# Designing a helical minibinder against YtxJ

The target is the bacillithiol system redox-active protein YtxJ from Longimonas, or possibly one domain of it. The binding site combines helical residues with neighboring loops and offers nonpolar surfaces, small polar groups and several arginines.

Target sequence: MVSEMTSVADWNAAREASFEYPVLVYKHSATCPTSAWAQRNIDTWSDDHADWPVYRVTVQSSRPVSNQIAEDLSLRHETPQAIIVHNGKVVQHLNHNRVSPDRLSDALHKLDLPA

Starting binder, 70 residues: SSRTLTREEFIRLFDYYYPKLKERIDNSNSDDAIDALKILELWGKFFEENGGTLSEDAAEDFLDFLRAIS

All structures here are computed, and each effect comes from comparing predicted interfaces rather than from measurement.

At the start, the binder's helix 2 lies against target residues P33, T34, W37 and N97 and reaches R98 and R103. Its helix 3 meets the target's S29, C32 and H96. Each step makes substitutions in the working design, the best binder so far, and is judged against it.

1. With D32G/F46L/D61Y in place, predicted binding is far weaker than for the starting design. Glycine at binder position 32 gives up salt bridges to the target's R98 and R103 and a backbone hydrogen bond to N97. On helix 3, Y61 rests against the target's S29 and C32 but loses aspartate's hydrogen bond to S29, while L46 still covers P33. The lost polar contacts are the likely cost.

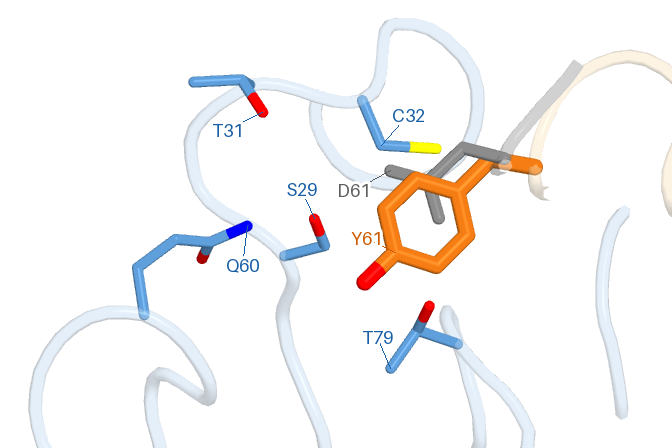
Binder substitution D61Y near target residues S29, T31, C32 and Q60, with the old side chain gray, the new one orange and the target's residues blue. Each close-up shows one of several predicted models, with close polar atoms joined by dashes; the text counts only contacts that most of the models share.

2. Modeled next is F46Y/F65Y/I69V, which appears to leave binding about the same. The binder's Y46 keeps an aromatic ring on the target's P33, and positions 65 and 69 only graze the target before and after. The binder's D57 and D61 gain contacts with the target's T31, to no evident benefit. The starting design stays.

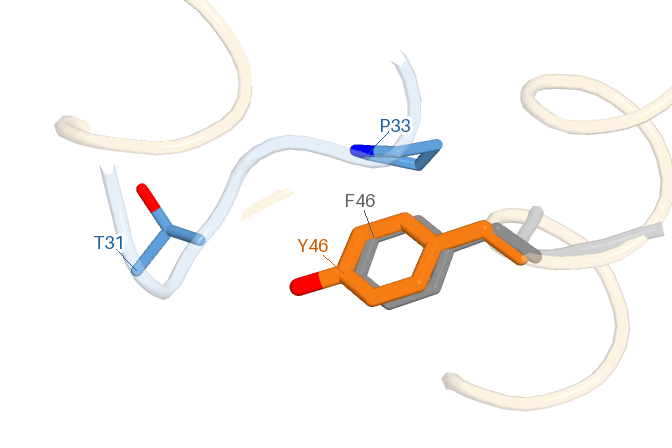
Binder substitution F46Y beside target residues T31 and P33.

3. In this binder, D31N/D32Q/I39N is predicted to reduce binding sharply. The binder's N31 replaces a like-charge approach to the target's D102 with a hydrogen bond, but Q32 trades two salt bridges for a neutral hydrogen bond to R103. The binder's I39 had nestled among the target's T34, W37 and N97; asparagine hydrogen-bonds to T34 but no longer reaches N97. The new bonds seem poor compensation for lost charge and nonpolar packing.

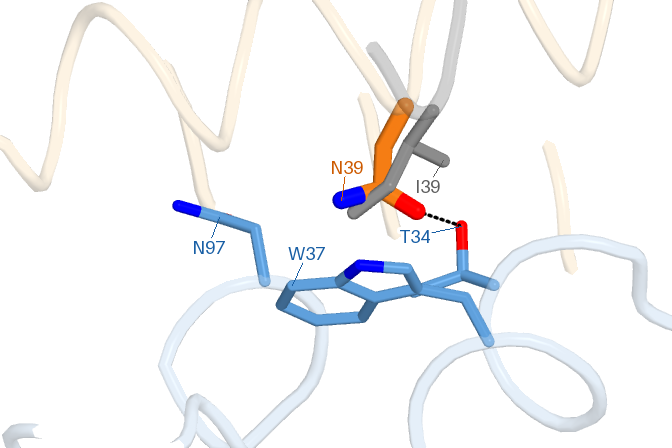
Binder substitution I39N among target residues T34, W37 and N97.

4. Compared with the working design, Y18E/D35N/F46L gives equivalent predicted binding and is not kept. Binder position 18, on helix 1, makes no steady contact either way. The binder's N35 lies on the target's W37 as aspartate did, and L46 still meets P33. Since leucine is tolerated here, it is unlikely to be the main cause of the loss in step 1.

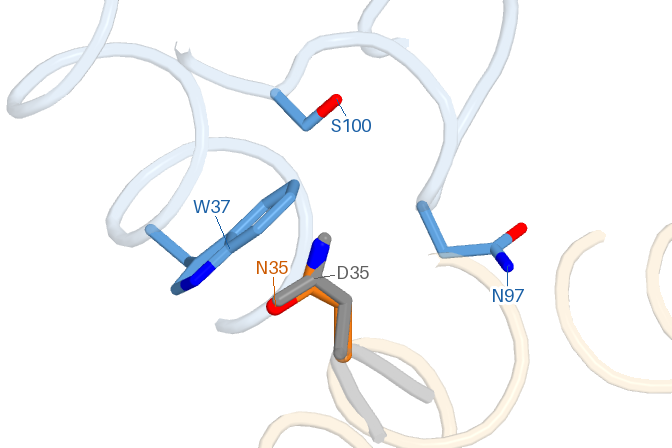
Binder substitution D35N near target residues W37, N97 and S100.

5. With A36D/L42F/W43K in place, binding is expected to be much weaker, and the model finds no reliable placement for the binder. Originally, the binder's A36 sits against the target's N97 and L42 against W37, while W43 covers C32 and P33 and hydrogen-bonds to T34. Two new charges and a larger ring plausibly disrupt this close-fitting face, though their effects cannot be separated.

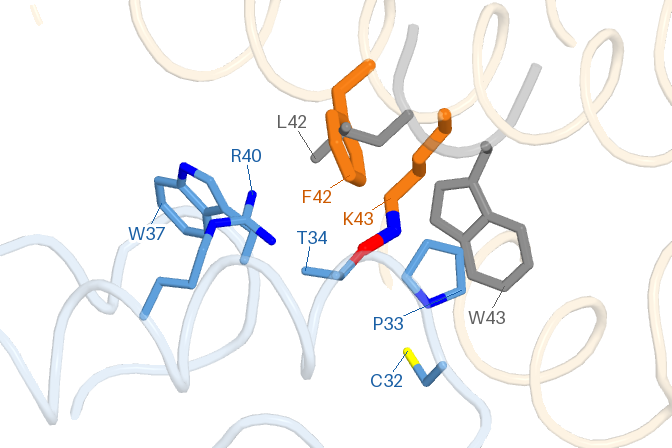
Binder substitutions W43K and L42F with target residues C32, P33, T34, W37 and R40.

6. The model of D35F/A36S/F65L suggests that binding is essentially unaffected. The binder's F35 extends from the target's W37 to S100 and P101, S36 hydrogen-bonds to N97, and L65 remains peripheral. Meanwhile, the binder's D32 loses its backbone hydrogen bond to N97. Gains and losses may cancel, and the working design is unchanged.

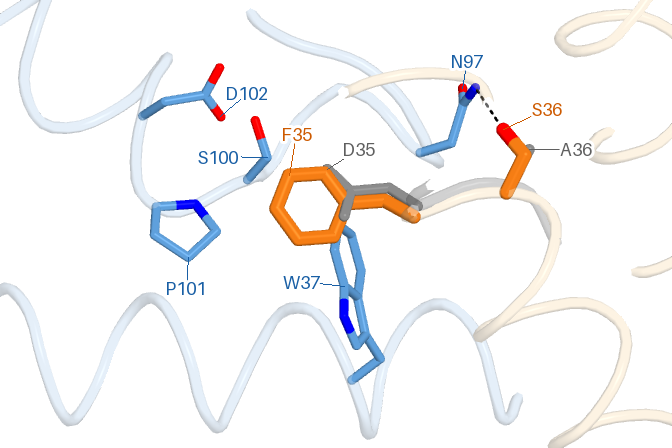
Binder substitutions D35F and A36S near target residues W37, N97, S100, P101 and D102.

7. Here, D31K/D32Y/A58L greatly reduces predicted binding. The binder's K31 forms a salt bridge with the target's D102, and L58 presses against T31, which alanine only brushed. The binder's Y32 lies along the target's R98 and R103 and hydrogen-bonds to the latter, but cannot pair with their charges. The binder's D61 also loses its bond to the target's S29. A new salt bridge next door apparently does not replace those of D32.

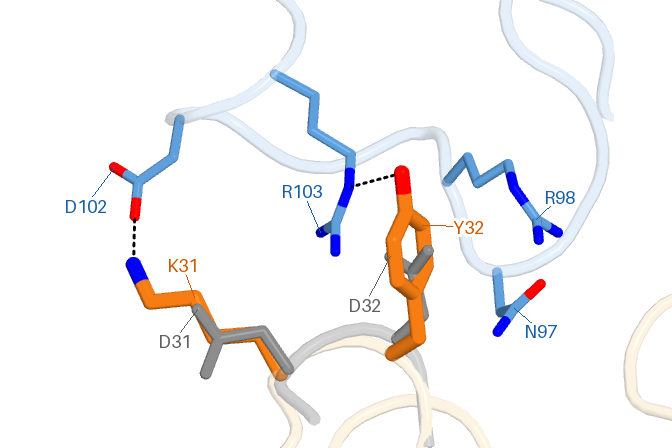
Binder substitutions D32Y and D31K facing target residues N97, R98, D102 and R103.

8. Against the working design, D31Q/D57E/D61E is predicted to bind better. The binder's Q31 removes a negative charge near the target's D102. On helix 3, where D57 scarcely reached the target, E57 forms a salt bridge with R63 and both packs against and hydrogen-bonds to Q60. The binder's E61 keeps the contacts with the target's S29 and C32 and adds a hydrogen bond to T31. Glutamate's extra methylene probably brings each carboxylate within reach of more partners. All three substitutions enter the working design, sharing the credit.

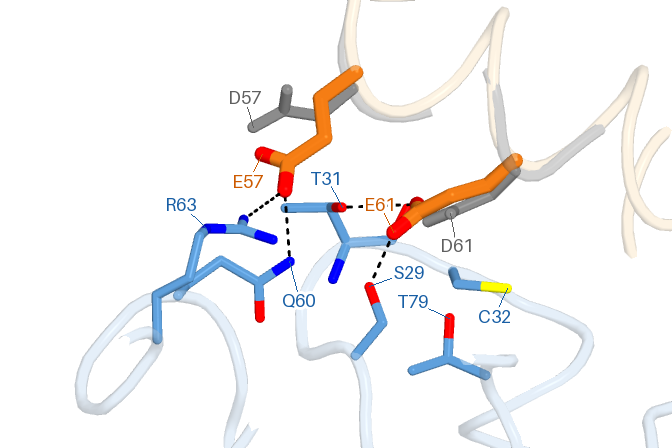
Binder substitutions D61E and D57E with target residues S29, T31, C32, Q60 and R63.

9. With D32I/A36G/I39K in place, predicted binding is far weaker, and no dependable pose emerges. Isoleucine cannot reproduce the salt bridge from the binder's D32 to the target's R103, and glycine removes the methyl group that met N97. Lysine brings a charge to where the binder's I39 lay against the target's T34 and W37. Any of these could contribute.

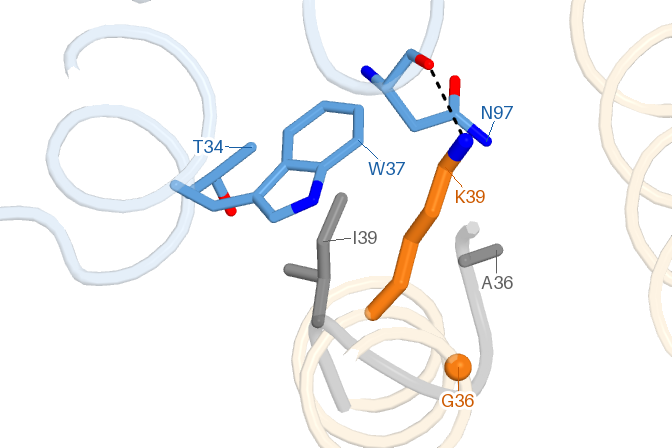
Binder substitutions I39K and A36G near target residues T34, W37 and N97.

10. When A36S/E57D/E61S is modeled, it appears to impair binding. The shorter D57 of the binder loses the target's Q60 and R63, and S61 touches C32 without bonding to S29 or T31. The binder's S36 again hydrogen-bonds to the target's N97 while D32 loses its backbone bond there. Because A36S is tolerated in step 6, shortening the two glutamates is the likelier cause.

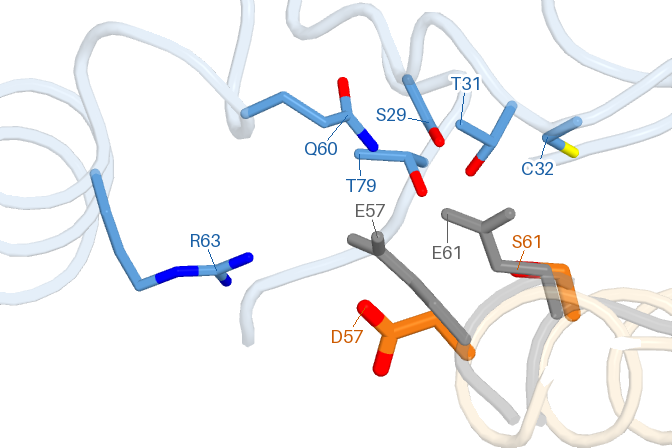
Binder substitutions E61S and E57D with target residues S29, T31, C32, Q60 and R63.

11. In this binder, F46Y/A58S/D64A boosts predicted binding. The binder's Y46 preserves the packing on the target's P33, and position 64 remains in only marginal contact with H96 after losing its charge. The binder's S58 adds a hydrogen bond to the backbone of the target's T31, which alanine's methyl group could not make. That bond is a plausible source of the gain, although no variant isolates it. All three substitutions are carried forward.

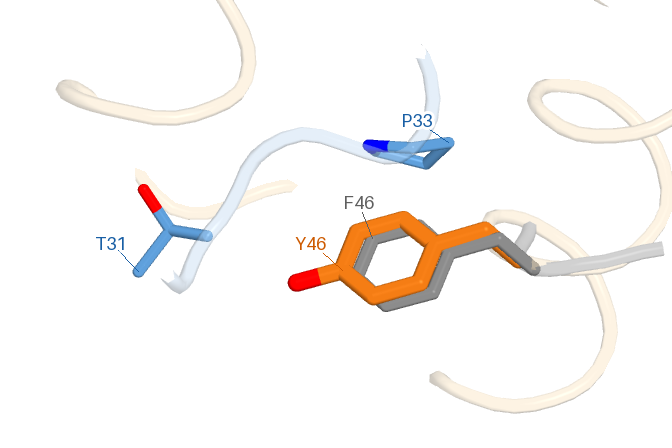
Binder substitution F46Y with target residues T31 and P33.

12. Relative to the new working design, I39T/S58L/A64T fares far worse in prediction, with no trustworthy pose. Threonine offers less nonpolar surface than the binder's I39 did to the target's T34, W37 and N97, and leucine lacks the hydroxyl that bonded to T31. Binder position 64 had little contact to lose, so the other two substitutions are more suspect.

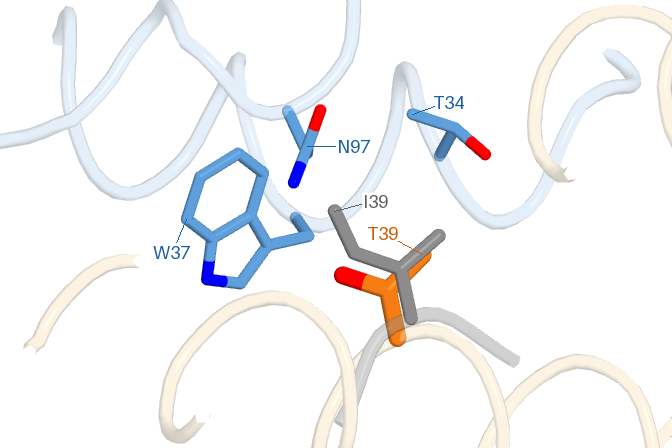
Binder substitution I39T beside target residues T34, W37 and N97.

13. With Q31N/L42A/E61R in place, binding is expected to be much weaker, and the binder's placement becomes uncertain. The binder's Q31 had no steady contact, but L42A removes most of a side chain that lay on the target's W37. E61R puts a long cation where a carboxylate accepted hydrogen bonds from the target's S29 and T31. Both helices probably lose support.

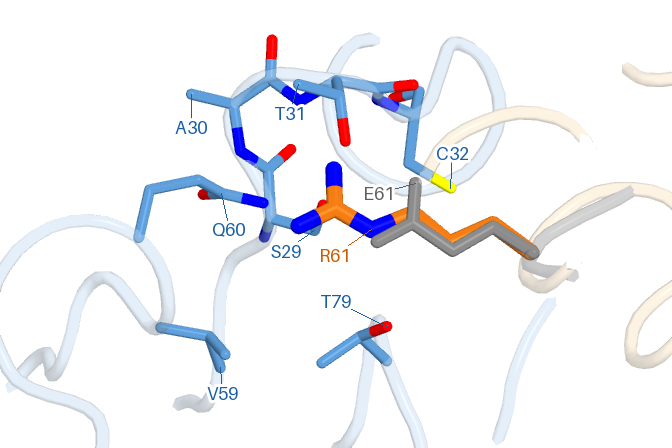
Binder substitution E61R, with the variant laid onto the earlier design's pose, near target residues S29, T31, C32 and Q60.

14. Modeling D32I/W43F/S58N indicates severely impaired binding, again without a reliable pose. The binder loses the charge that paired with the target's R98 and R103, and phenylalanine lacks the indole NH with which W43 can hydrogen-bond to T34. Asparagine may also fit less well than serine against the backbone of the target's T31.

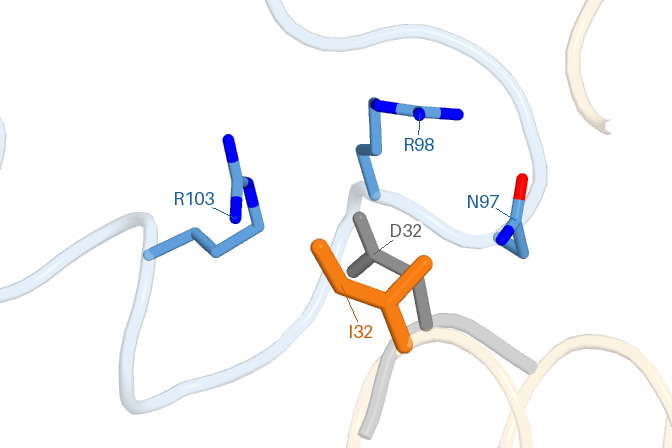
Binder substitution D32I facing target residues N97, R98 and R103.

15. In this design, D35W/A36Y/E61Y strongly reduces predicted binding. The binder's W35 reaches beyond the target's W37 to S100 and P101, and Y36 packs against N97. Its Y61 keeps a hydrogen bond to the target's S29 but loses the one to T31. Elsewhere, the binder's D32 and E57 lose hydrogen bonds to the target's N97 and Q60, and A68 leaves H96. Three large rings may push the helices out of position.

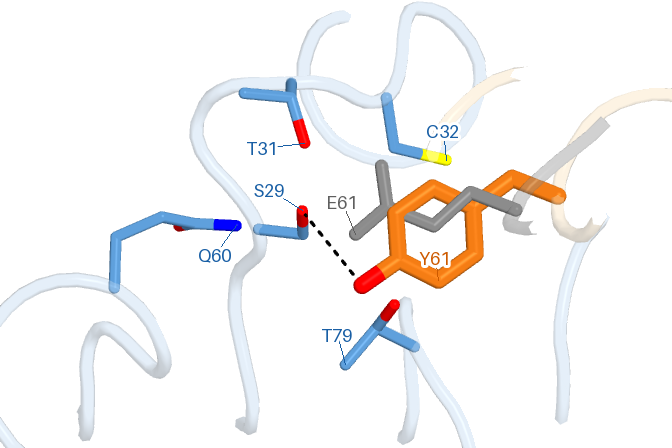
Binder substitution E61Y near target residues S29, T31, C32 and Q60.

16. Compared with the working design, L42I/Y46H/F65A is predicted to be far worse. The binder's I42 keeps the target's W37 and adds P33, H46 still meets P33, and position 65 remains peripheral. The binder's W43 loses the target's C32, while A68 gains a backbone hydrogen bond to R98. These modest shifts do not explain so large a drop.

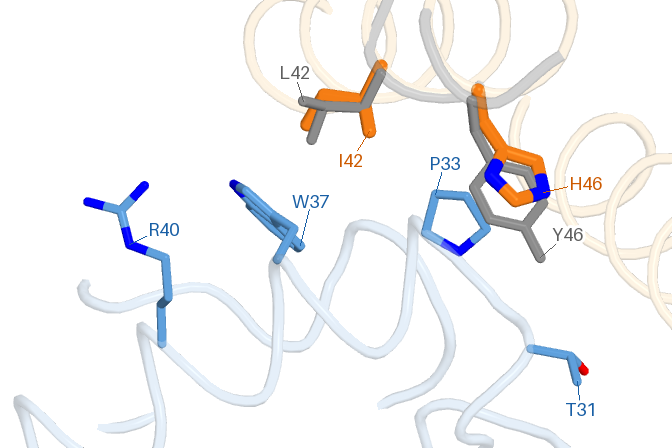
Binder substitutions L42I and Y46H with target residues T31, P33, W37 and R40.

17. With D35L/Y46L/F65H in place, predicted binding is far weaker, and the model settles on no convincing pose. Previously, the binder's D35 lay on the target's W37, Y46 covered P33, and F65 grazed T34 and H96. Leucine at 46 is tolerated in step 4, as are other residues at 35 in steps 4 and 6. With step 16, this hints that position 65 needs nonpolar bulk, perhaps to support the binder's own fold.

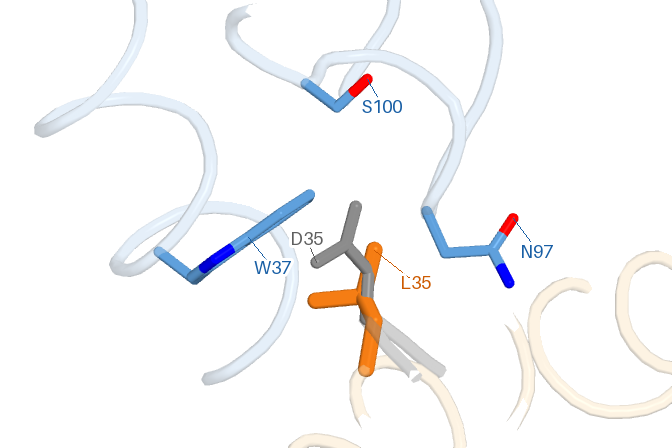
Binder substitution D35L near target residues W37, N97 and S100.

The best design overall is that of step 11, which carries D31Q/F46Y/D57E/A58S/D61E/D64A. It is predicted to bind better than the start, with a confidently modeled interface.

Final sequence: SSRTLTREEFIRLFDYYYPKLKERIDNSNSQDAIDALKILELWGKYFEENGGTLSEESAEEFLAFLRAIS

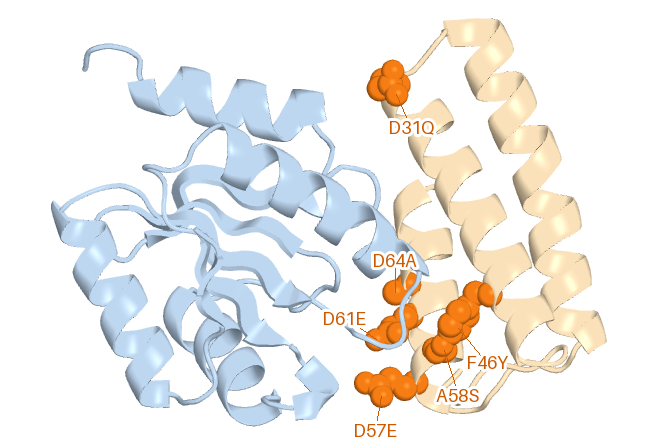
The final complex, with the target pale blue, the binder pale orange and the side chains that differ from the start shown as orange spheres.

For this target, the predictions favor a nonpolar center flanked by well-placed carboxylates. On binder helix 2, they favor aspartate at 32 for the target's R98 and R103, isoleucine at 39 and leucine at 42 against W37, and tryptophan at 43 over C32, P33 and T34. Every variant altering one of these positions fares far worse, though always alongside other substitutions. Binder position 46 can cover the target's P33 with tyrosine or phenylalanine, and with leucine in the starting background.

On binder helix 3, the predictions favor glutamate at 57 for the target's Q60 and R63, serine at 58 for the T31 backbone, and glutamate at 61 for S29 and T31. They also lean toward a neutral residue at binder position 31, a small one at 36 and a large, mostly nonpolar one at 65. They disfavor removing the charge at 32, making the center polar or charged, shortening the two glutamates, and placing bulky side chains at 58 or rings or arginine at 61.